# Residue Swaps in a Nanobody Against a Metal-Dependent Transcriptional Regulator

The target is a metal-dependent transcriptional regulator from *Eggerthella*; the sequence shown may be one domain of it. The binder is a nanobody, and residues in both chains are numbered sequentially along the sequences shown.

Target: MTLSESREDYLENLLILETRSGGFVRQVDMASRMGFSKASISKAMSSLSAEGYVEFRPRGLVRLSNGGTQNR

Starting nanobody: EVQLVESGGGLVQTGGSLRLSCTASGSISSISIMGWYRQVPGTQYELVAGIINGRVIVYEDSVKGRFTISRDNAKNTLYLQMNSLKPEDTGMYYCAGRESGSDSWSWGQGTQVTVSS

Predicted complex (target, then binder):
Amino acid sequence: MTLSESREDYLENLLILETRSGGFVRQVDMASRMGFSKASISKAMSSLSAEGYVEFRPRGLVRLSNGGTQNR
Amino acid sequence: EVQLVESGGGLVQTGGSLRLSCTASGSISSISIMGWYRQVPGTQYELVAGIINGRVIVYEDSVKGRFTISRDNAKNTLYLQMNSLKPEDTGMYYCAGRESGSDSWSWGQGTQVTVSS
Repeated sequence: MTLSESREDYLENLLILETRSGGFVRQVDMASRMGFSKASISKAMSSLSAEGYVEFRPRGLVRLSNGGTQNR
Repeated sequence: EVQLVESGGGLVQTGGSLRLSCTASGSISSISIMGWYRQVPGTQYELVAGIINGRVIVYEDSVKGRFTISRDNAKNTLYLQMNSLKPEDTGMYYCAGRESGSDSWSWGQGTQVTVSS
């Protein structure tokens, strides 16, 4: 396990998979691509969704949301 | 639907630089998610760099420190500054984006980058 998982790494991989699928991304494909457990992916997607970066759909589908705001 | 047009590709030697431009037909600020992608024939598209919600910038590991993505809202243009180019950077480079409120991605037609050894 790395010291921290960058939110940028999750967003980068969402960009890759979303454009390949032309739509929504399965969380199992995120887990397979990143080499993380499905539980780790699910937790990260929930956190990013709470910040407005990720949208959920049924059956484990996610995509980048265009409504997120983040203070820096 | 937004239209995206790439330019700035060409032939360059190893170690050289190029700057790619991507001009949007509408206001680029309405395109909340944008990125540069590249493809070598016979392979899948590879993300090079992206801007998410106009604020978060991501890079593929192989280009970090060499490429810089930026956006100029006044010129309605997304840029990719490519320095220290290597032969493995050769490919067709595409600009792509998803507008606020849209469910689909818009893609440009691509600009060829060829890096000779």

The structures here were computed, and so were the effects on binding: plausible as they may be, they are predictions and not measurements.

## CDR2 beside the E8–L15 helix and Y53

The first mutant carried the swap V58T in CDR2. It was expected to bind about as strongly as the working design, at this point the starting nanobody, which therefore stayed in place. V58 lay against the target's E8 and E12, and T58 kept both contacts. Around it the changes were mixed: the binder's I52 lost its packing on L11 and V56 its packing on Y53, while N53 gained a hydrogen bond to the backbone of N66 and I57 settled against L15. Valine and threonine are close in size, which probably explains why so little changed.

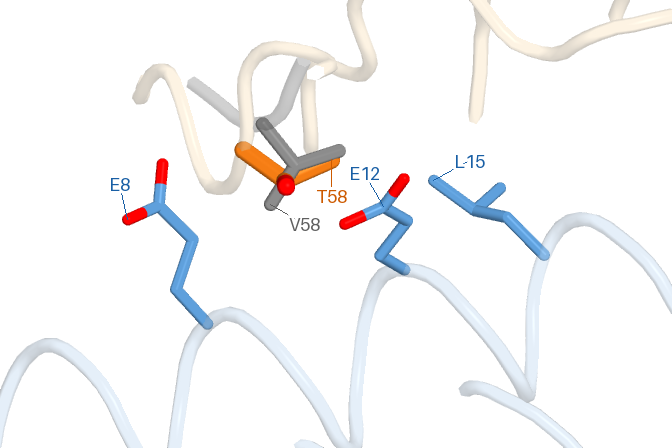
V58T in close-up, with the old side chain in gray, the new one in orange and the target's E8, E12 and L15 in blue. The close-ups each come from a single predicted structure, whose polar contacts are dashed; the text follows the consensus of the predictions, so the two can differ.

The next mutant combined R55N and I57V, both in CDR2. It ranked level with the working design, which was kept. R55 had no lasting contact with the target, and N55 only grazed Y53. At position 57, isoleucine and valine alike made slight contact with E8. The binder's R98 gained a hydrogen bond to the target's N66, but this brought no predicted gain overall. With so little contact at either position before or after, a flat result is unsurprising.

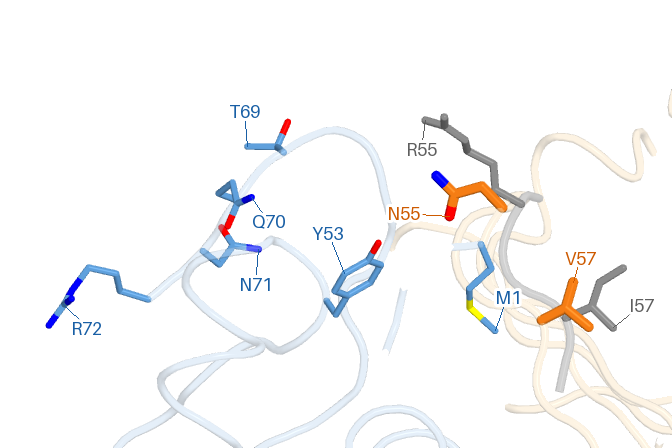
R55N and I57V in close-up, with the target's M1, Y53, T69, Q70, N71 and R72.

Another pair followed, R55Q in CDR2 and S102D in CDR3. The model again saw no real difference in affinity, and the working design was unchanged. Q55 touched Y53 only lightly. S102 had brushed the target's R63 and N66; D102 made a hydrogen bond to R63, but through its backbone, not its new acidic side chain. No salt bridge to R63 appeared, so the added charge had no visible partner, which may be why it did not help.

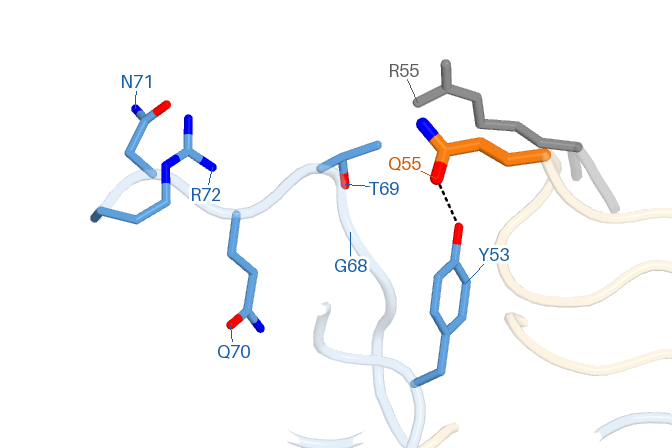
R55Q in close-up, with the target's Y53, G68, T69, Q70, N71 and R72.

## CDR3 over N66

The S100L mutant changed a small polar residue in CDR3 to a larger, greasy one. It scored neither above nor below the working design, which stayed. S100 had only skimmed the target's N66, whereas L100 packed against it. The extra contact apparently bought nothing, perhaps because N66 is polar and gains little from a nonpolar neighbor.

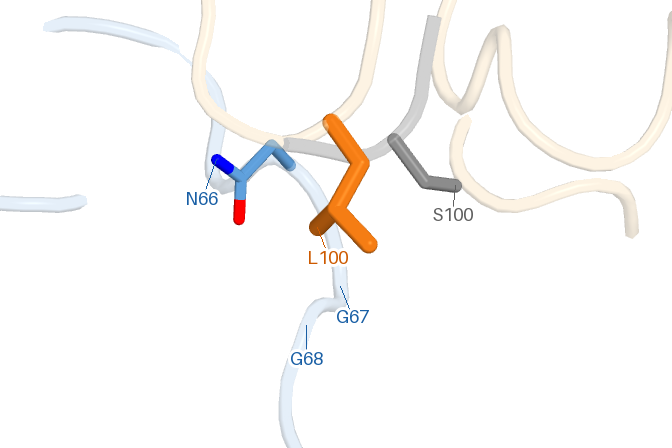
S100L in close-up, with the target's N66, G67 and G68.

Y59F in CDR2 and S100Y in CDR3 were then swapped together. This mutant, too, was predicted to match the working design, and it was not carried forward. F59 touched the target's E12 as lightly as Y59 had, so the lost hydroxyl had no visible role there. Y100 packed on N66, much as leucine had at the same position. Added bulk at position 100 had now made more contact twice without a predicted benefit.

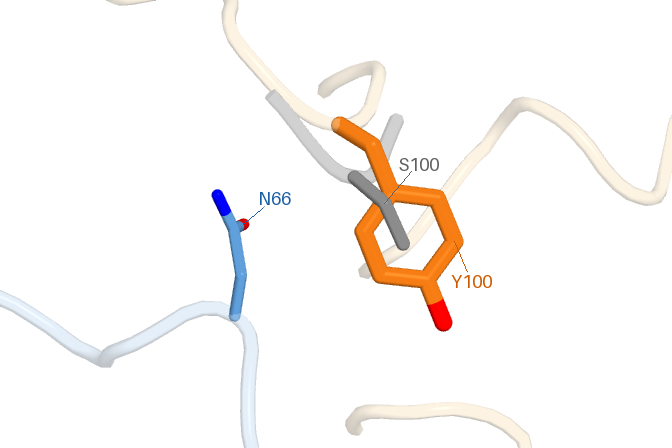
S100Y in close-up, with the target's N66.

## CDR2 at the G52–Y53 and S65–G67 loops

The next mutant carried N53Q in CDR2. It was expected to be a stronger binder than the working design and took its place. N53 had made only light contact with the target's Y53, S65 and N66. Q53 formed hydrogen bonds to the backbone of G52 and S65 and packed on Y53, N66 and G67. Nearby, the binder's R55 gained a hydrogen bond to Y53 and R98 gained one to N66, although L47 lost packing on E12 and V58 on E8. Glutamine has the same amide group as asparagine on a longer side chain, and that added reach is the likely source of the gain.

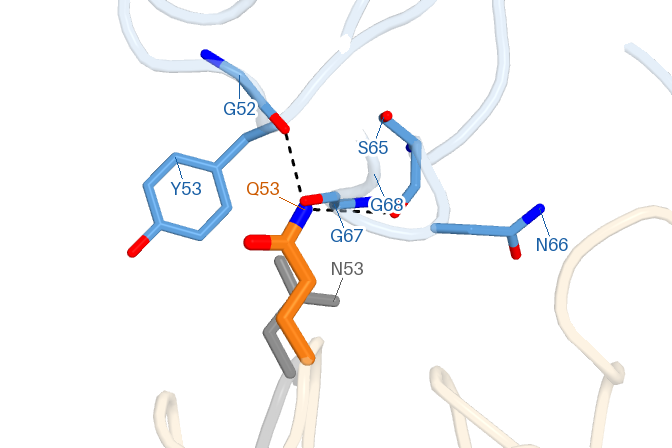
N53Q in close-up, with the target's G52, Y53, S65, N66, G67 and G68.

G50A, also in CDR2, was tried on this new working design. The mutant was less likely to bind, by the model, and was set aside. G50 and A50 both sat lightly near the target's L15. The losses came elsewhere: Q53 and S100 no longer packed on N66, and R55 lost its hydrogen bond to Y53. Alanine is slightly larger than glycine, and even that small addition may have disturbed the neighboring contacts.

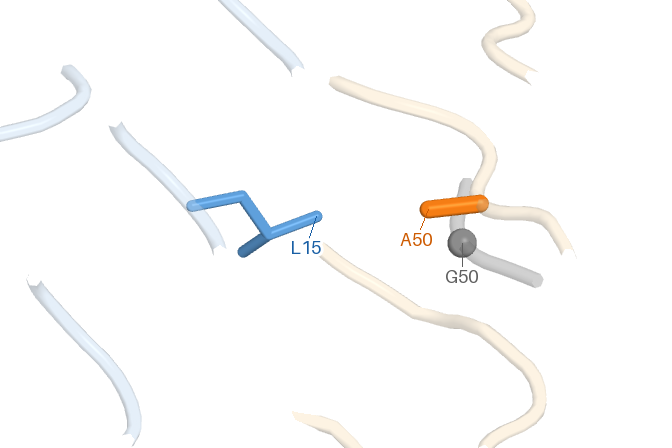
G50A in close-up, with the target's L15.

R55K kept the positive charge at position 55 but changed the group carrying it. The mutant ranked on a par with the working design, which remained in place. R55 had both packed on the target's Y53 and hydrogen-bonded to it; K55 kept only the packing. That hydrogen bond therefore seems to contribute little to the predicted affinity.

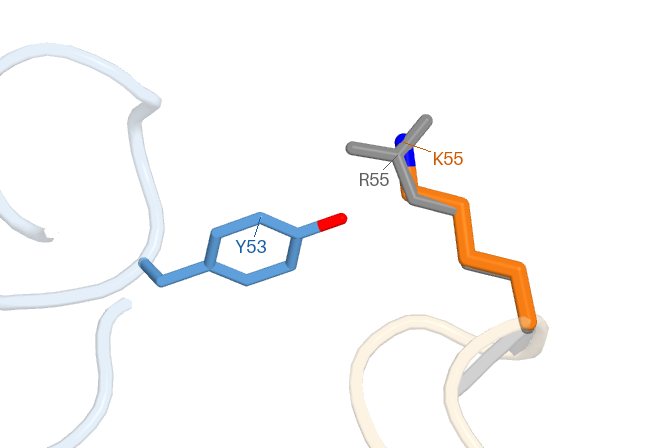
R55K in close-up, with the target's Y53.

With Y59K, an aromatic side chain in CDR2 gave way to a charged one. The swap was expected to reduce affinity, and the working design was kept. K59 lay near the target's E12 and I16 but formed no salt bridge with the acid. The binder's V56 lost its packing on Y53, and R98 its hydrogen bond to N66. There were gains too: S32 bonded to the backbone of N66, I52 packed on L15 and I57 on E12. The contacts are too mixed to explain the result, though Y59F had earlier been neutral, so an aromatic ring may suit this position better than a charge.

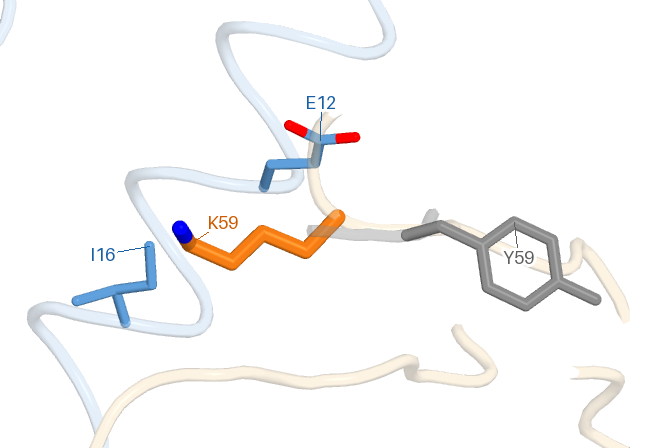
Y59K in close-up, with the target's E12 and I16.

## CDR1 at N66

The S32R mutant placed a long, positively charged side chain in CDR1. It ranked better than the working design and replaced it. S32 had packed on the target's N66 and hydrogen-bonded to it; R32 still packed there, with its hydrogen bond now going to the backbone of N66. Elsewhere, the binder's Y37 gained a hydrogen bond to the backbone of L15, Y45 gained one from its own backbone to R20, and I52 packed on L15. Arginine's greater size may help it hold this spot, but the gains farther away could matter as much.

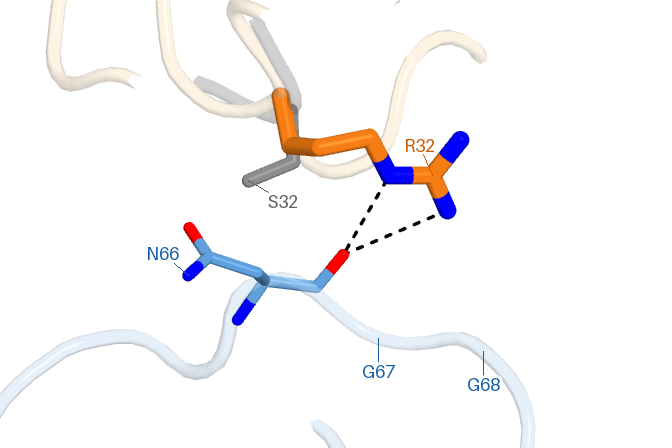
S32R in close-up, with the target's N66, G67 and G68.

## I52 and R98, between the helix and the strands

The next mutant paired I52L in CDR2 with R98Y in CDR3. It scored far below the working design, which stayed. I52 had packed on the target's L11, L15 and L64. R98 had formed a salt bridge with E18, packed on R63 despite the like charges, and hydrogen-bonded to N66 and the backbone of L64. The model could not place this mutant on the target with confidence, so its new contacts cannot be read. Tyrosine cannot replace arginine's charge beside E18, a likely part of the loss, but the pair alone does not show how much each swap cost.

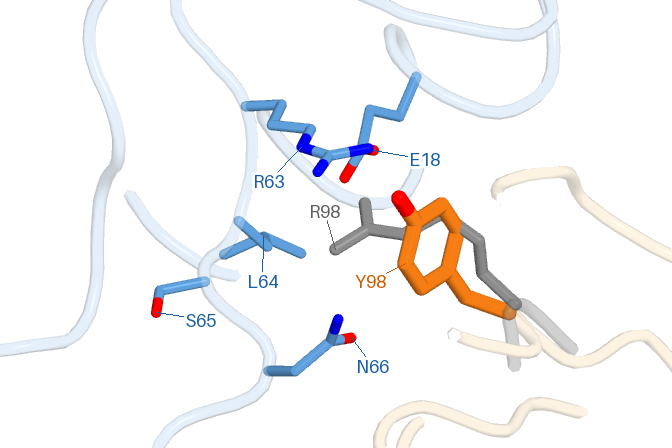
R98Y laid onto the earlier design's pose, with the target's E18, R63, L64, S65 and N66.

## CDR2 against Y53

V56Y and I57K, neighbors in CDR2, were swapped together. The mutant was more likely to bind, by the model, and became the working design. Y56 packed on the target's Y53, as V56 had, while K57 lost even the slight contact I57 had made with E8. The binder's Y45 gained a hydrogen bond to T19 and V58 packed on L11, but Q53 no longer packed on Y53, nor W105 on L15. An aromatic ring is a natural partner for Y53, which may be part of the gain. The two swaps were never separated, however, so neither can claim the credit.

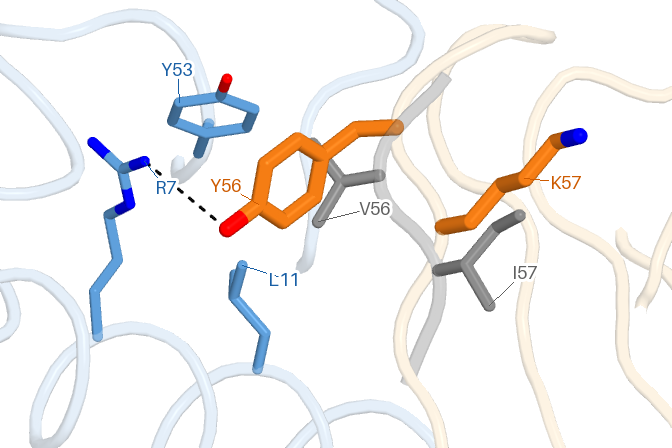
V56Y and I57K in close-up, with the target's R7, L11 and Y53.

## Around the rim: CDR3, CDR2 and CDR1

S104Y put a large aromatic side chain in CDR3. No change in affinity was expected, and the working design was kept. S104 had only skimmed the target's G22, and so did Y104. Glycine has no side chain to pack against, so the larger residue probably found little to hold.

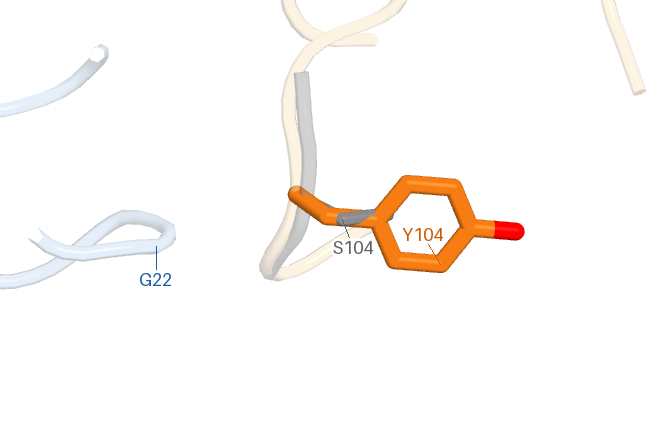
S104Y in close-up, with the target's G22.

Q53D returned to the CDR2 position that reaches the loops. The mutant was expected to be a much weaker binder, and the working design remained. Q53 had bonded to the backbone of G52 and S65 and packed on N66 and G67. With D53, the model found no dependable placement on the target. Aspartate is shorter than glutamine and negatively charged, and either difference could have cost it those contacts.

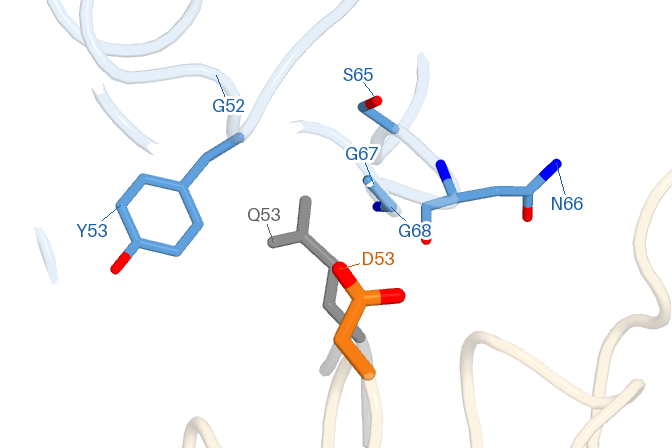
Q53D laid onto the earlier design's pose, with the target's G52, Y53, S65, N66, G67 and G68.

R98W tested position 98 in CDR3 on its own. It ranked far worse than the working design, which was retained. Before the swap, R98 held its salt bridge with the target's E18, its packing on R63 and its hydrogen bonds to N66 and the backbone of L64. Again no trustworthy pose emerged. Tryptophan is large but uncharged, so the lost pairing with E18 is a likely cause. This single swap also shows that replacing R98 can be very costly without any change at I52.

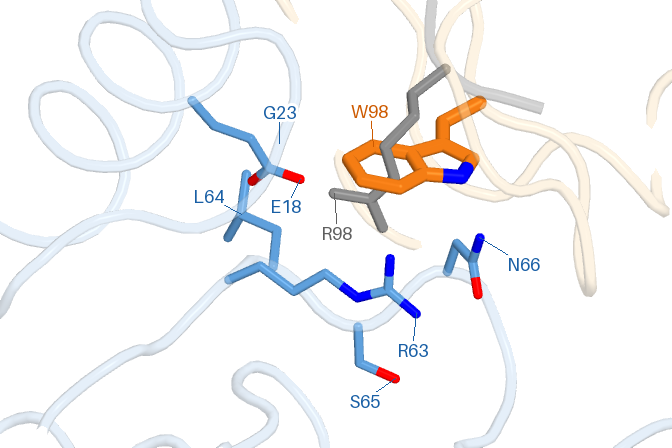
R98W in close-up, with the target's E18, G23, R63, L64, S65 and N66.

R32E reversed the charge in CDR1. It was expected to be a weaker binder, and the working design stayed. R32 had packed on N66 and bonded to its backbone; E32 packed on N66 and G67 and bonded to the backbone of G67. The number of contacts hardly explains the drop. The reversed charge may count against it, though no charged partner on the target is evident.

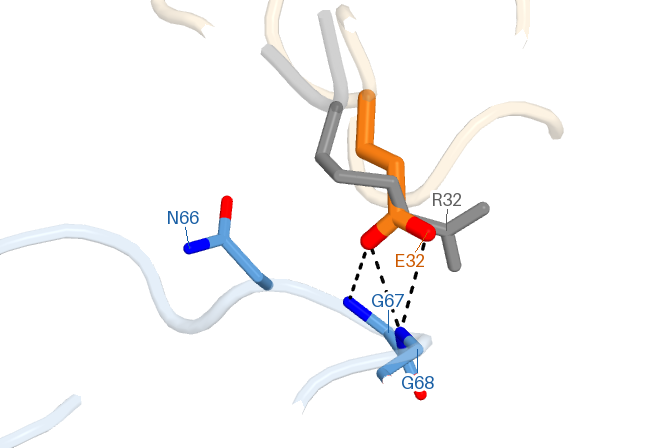
R32E in close-up, with the target's N66, G67 and G68.

Another CDR2 pair joined I52Y to Y56F. Its predicted affinity fell far below that of the working design, which was not replaced. I52 had packed on L11, L15 and L64. Y52 kept only L64 of these, turning instead to Y53 and S65 with packing and hydrogen bonds to their backbones. F56 still packed on Y53 and added L11. Elsewhere, W105 regained L15, but Q53 lost its bond to the backbone of G52, Y37 its bond to the backbone of L15 and Y45 its bond to T19. Moving a nonpolar side chain away from two leucines is a plausible cost, though the paired swaps leave the blame unsettled.

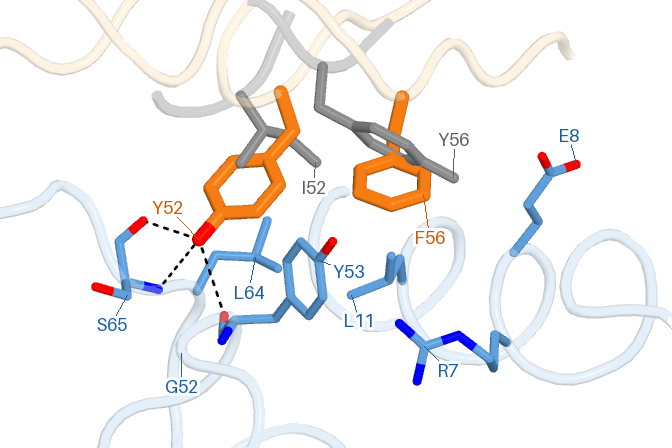
I52Y and Y56F in close-up, with the target's R7, E8, L11, G52, Y53, L64 and S65.

The best design overall was therefore the one carrying N53Q, S32R, V56Y and I57K. It ranked far better than the starting nanobody, with moderate confidence in its predicted interface.

Best design: EVQLVESGGGLVQTGGSLRLSCTASGSISSIRIMGWYRQVPGTQYELVAGIIQGRYKVYEDSVKGRFTISRDNAKNTLYLQMNSLKPEDTGMYYCAGRESGSDSWSWGQGTQVTVSS

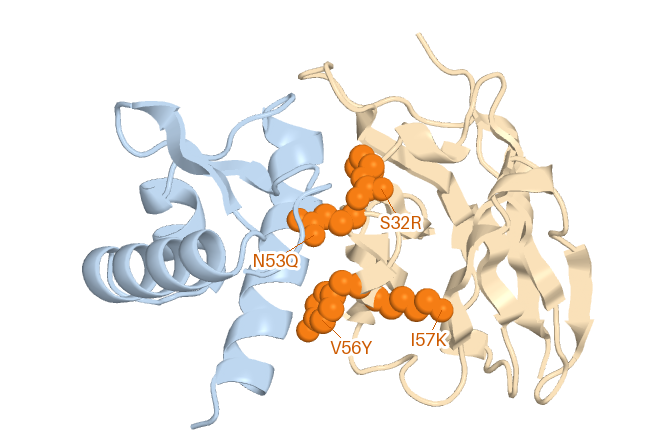
The whole complex, with the target in pale blue, the binder in pale orange and the side chains that differ from the start as orange spheres.

## What this target wants from a binder

The predictions favor a binder that joins a nonpolar center to well-placed polar and charged contacts. At the center, I52 meets the target's L11, L15 and L64. A compact nonpolar residue looks suitable there, although both alternatives, leucine and tyrosine, were tried only alongside other swaps. V58 lies along the same helix, and threonine served about as well.

Position 98 calls for arginine, which pairs with E18 and also reaches L64 and N66. Tryptophan alone was predicted to be very costly, and tyrosine fared as badly in a pair. D103, in a salt bridge with R63, and W105, against E18 and T19, also belong to the modelled interface, but neither was varied.

Position 53 favors a long, uncharged amide that can reach the backbone of G52 and S65: glutamine ranked above asparagine and far above aspartate. At position 32, arginine was favored over both serine and glutamate, so a negative charge is best avoided there. Tyrosine at 56 is a reasonable partner for the target's Y53, but its benefit was never separated from that of K57.

Glycine is the safer choice at 50, and an aromatic residue at 59. Positions 55, 100 and 104 tolerated the swaps tried, with no predicted gain. Added contact is not enough by itself: what the model favored was side chains whose size, charge and polarity suited the residues they met.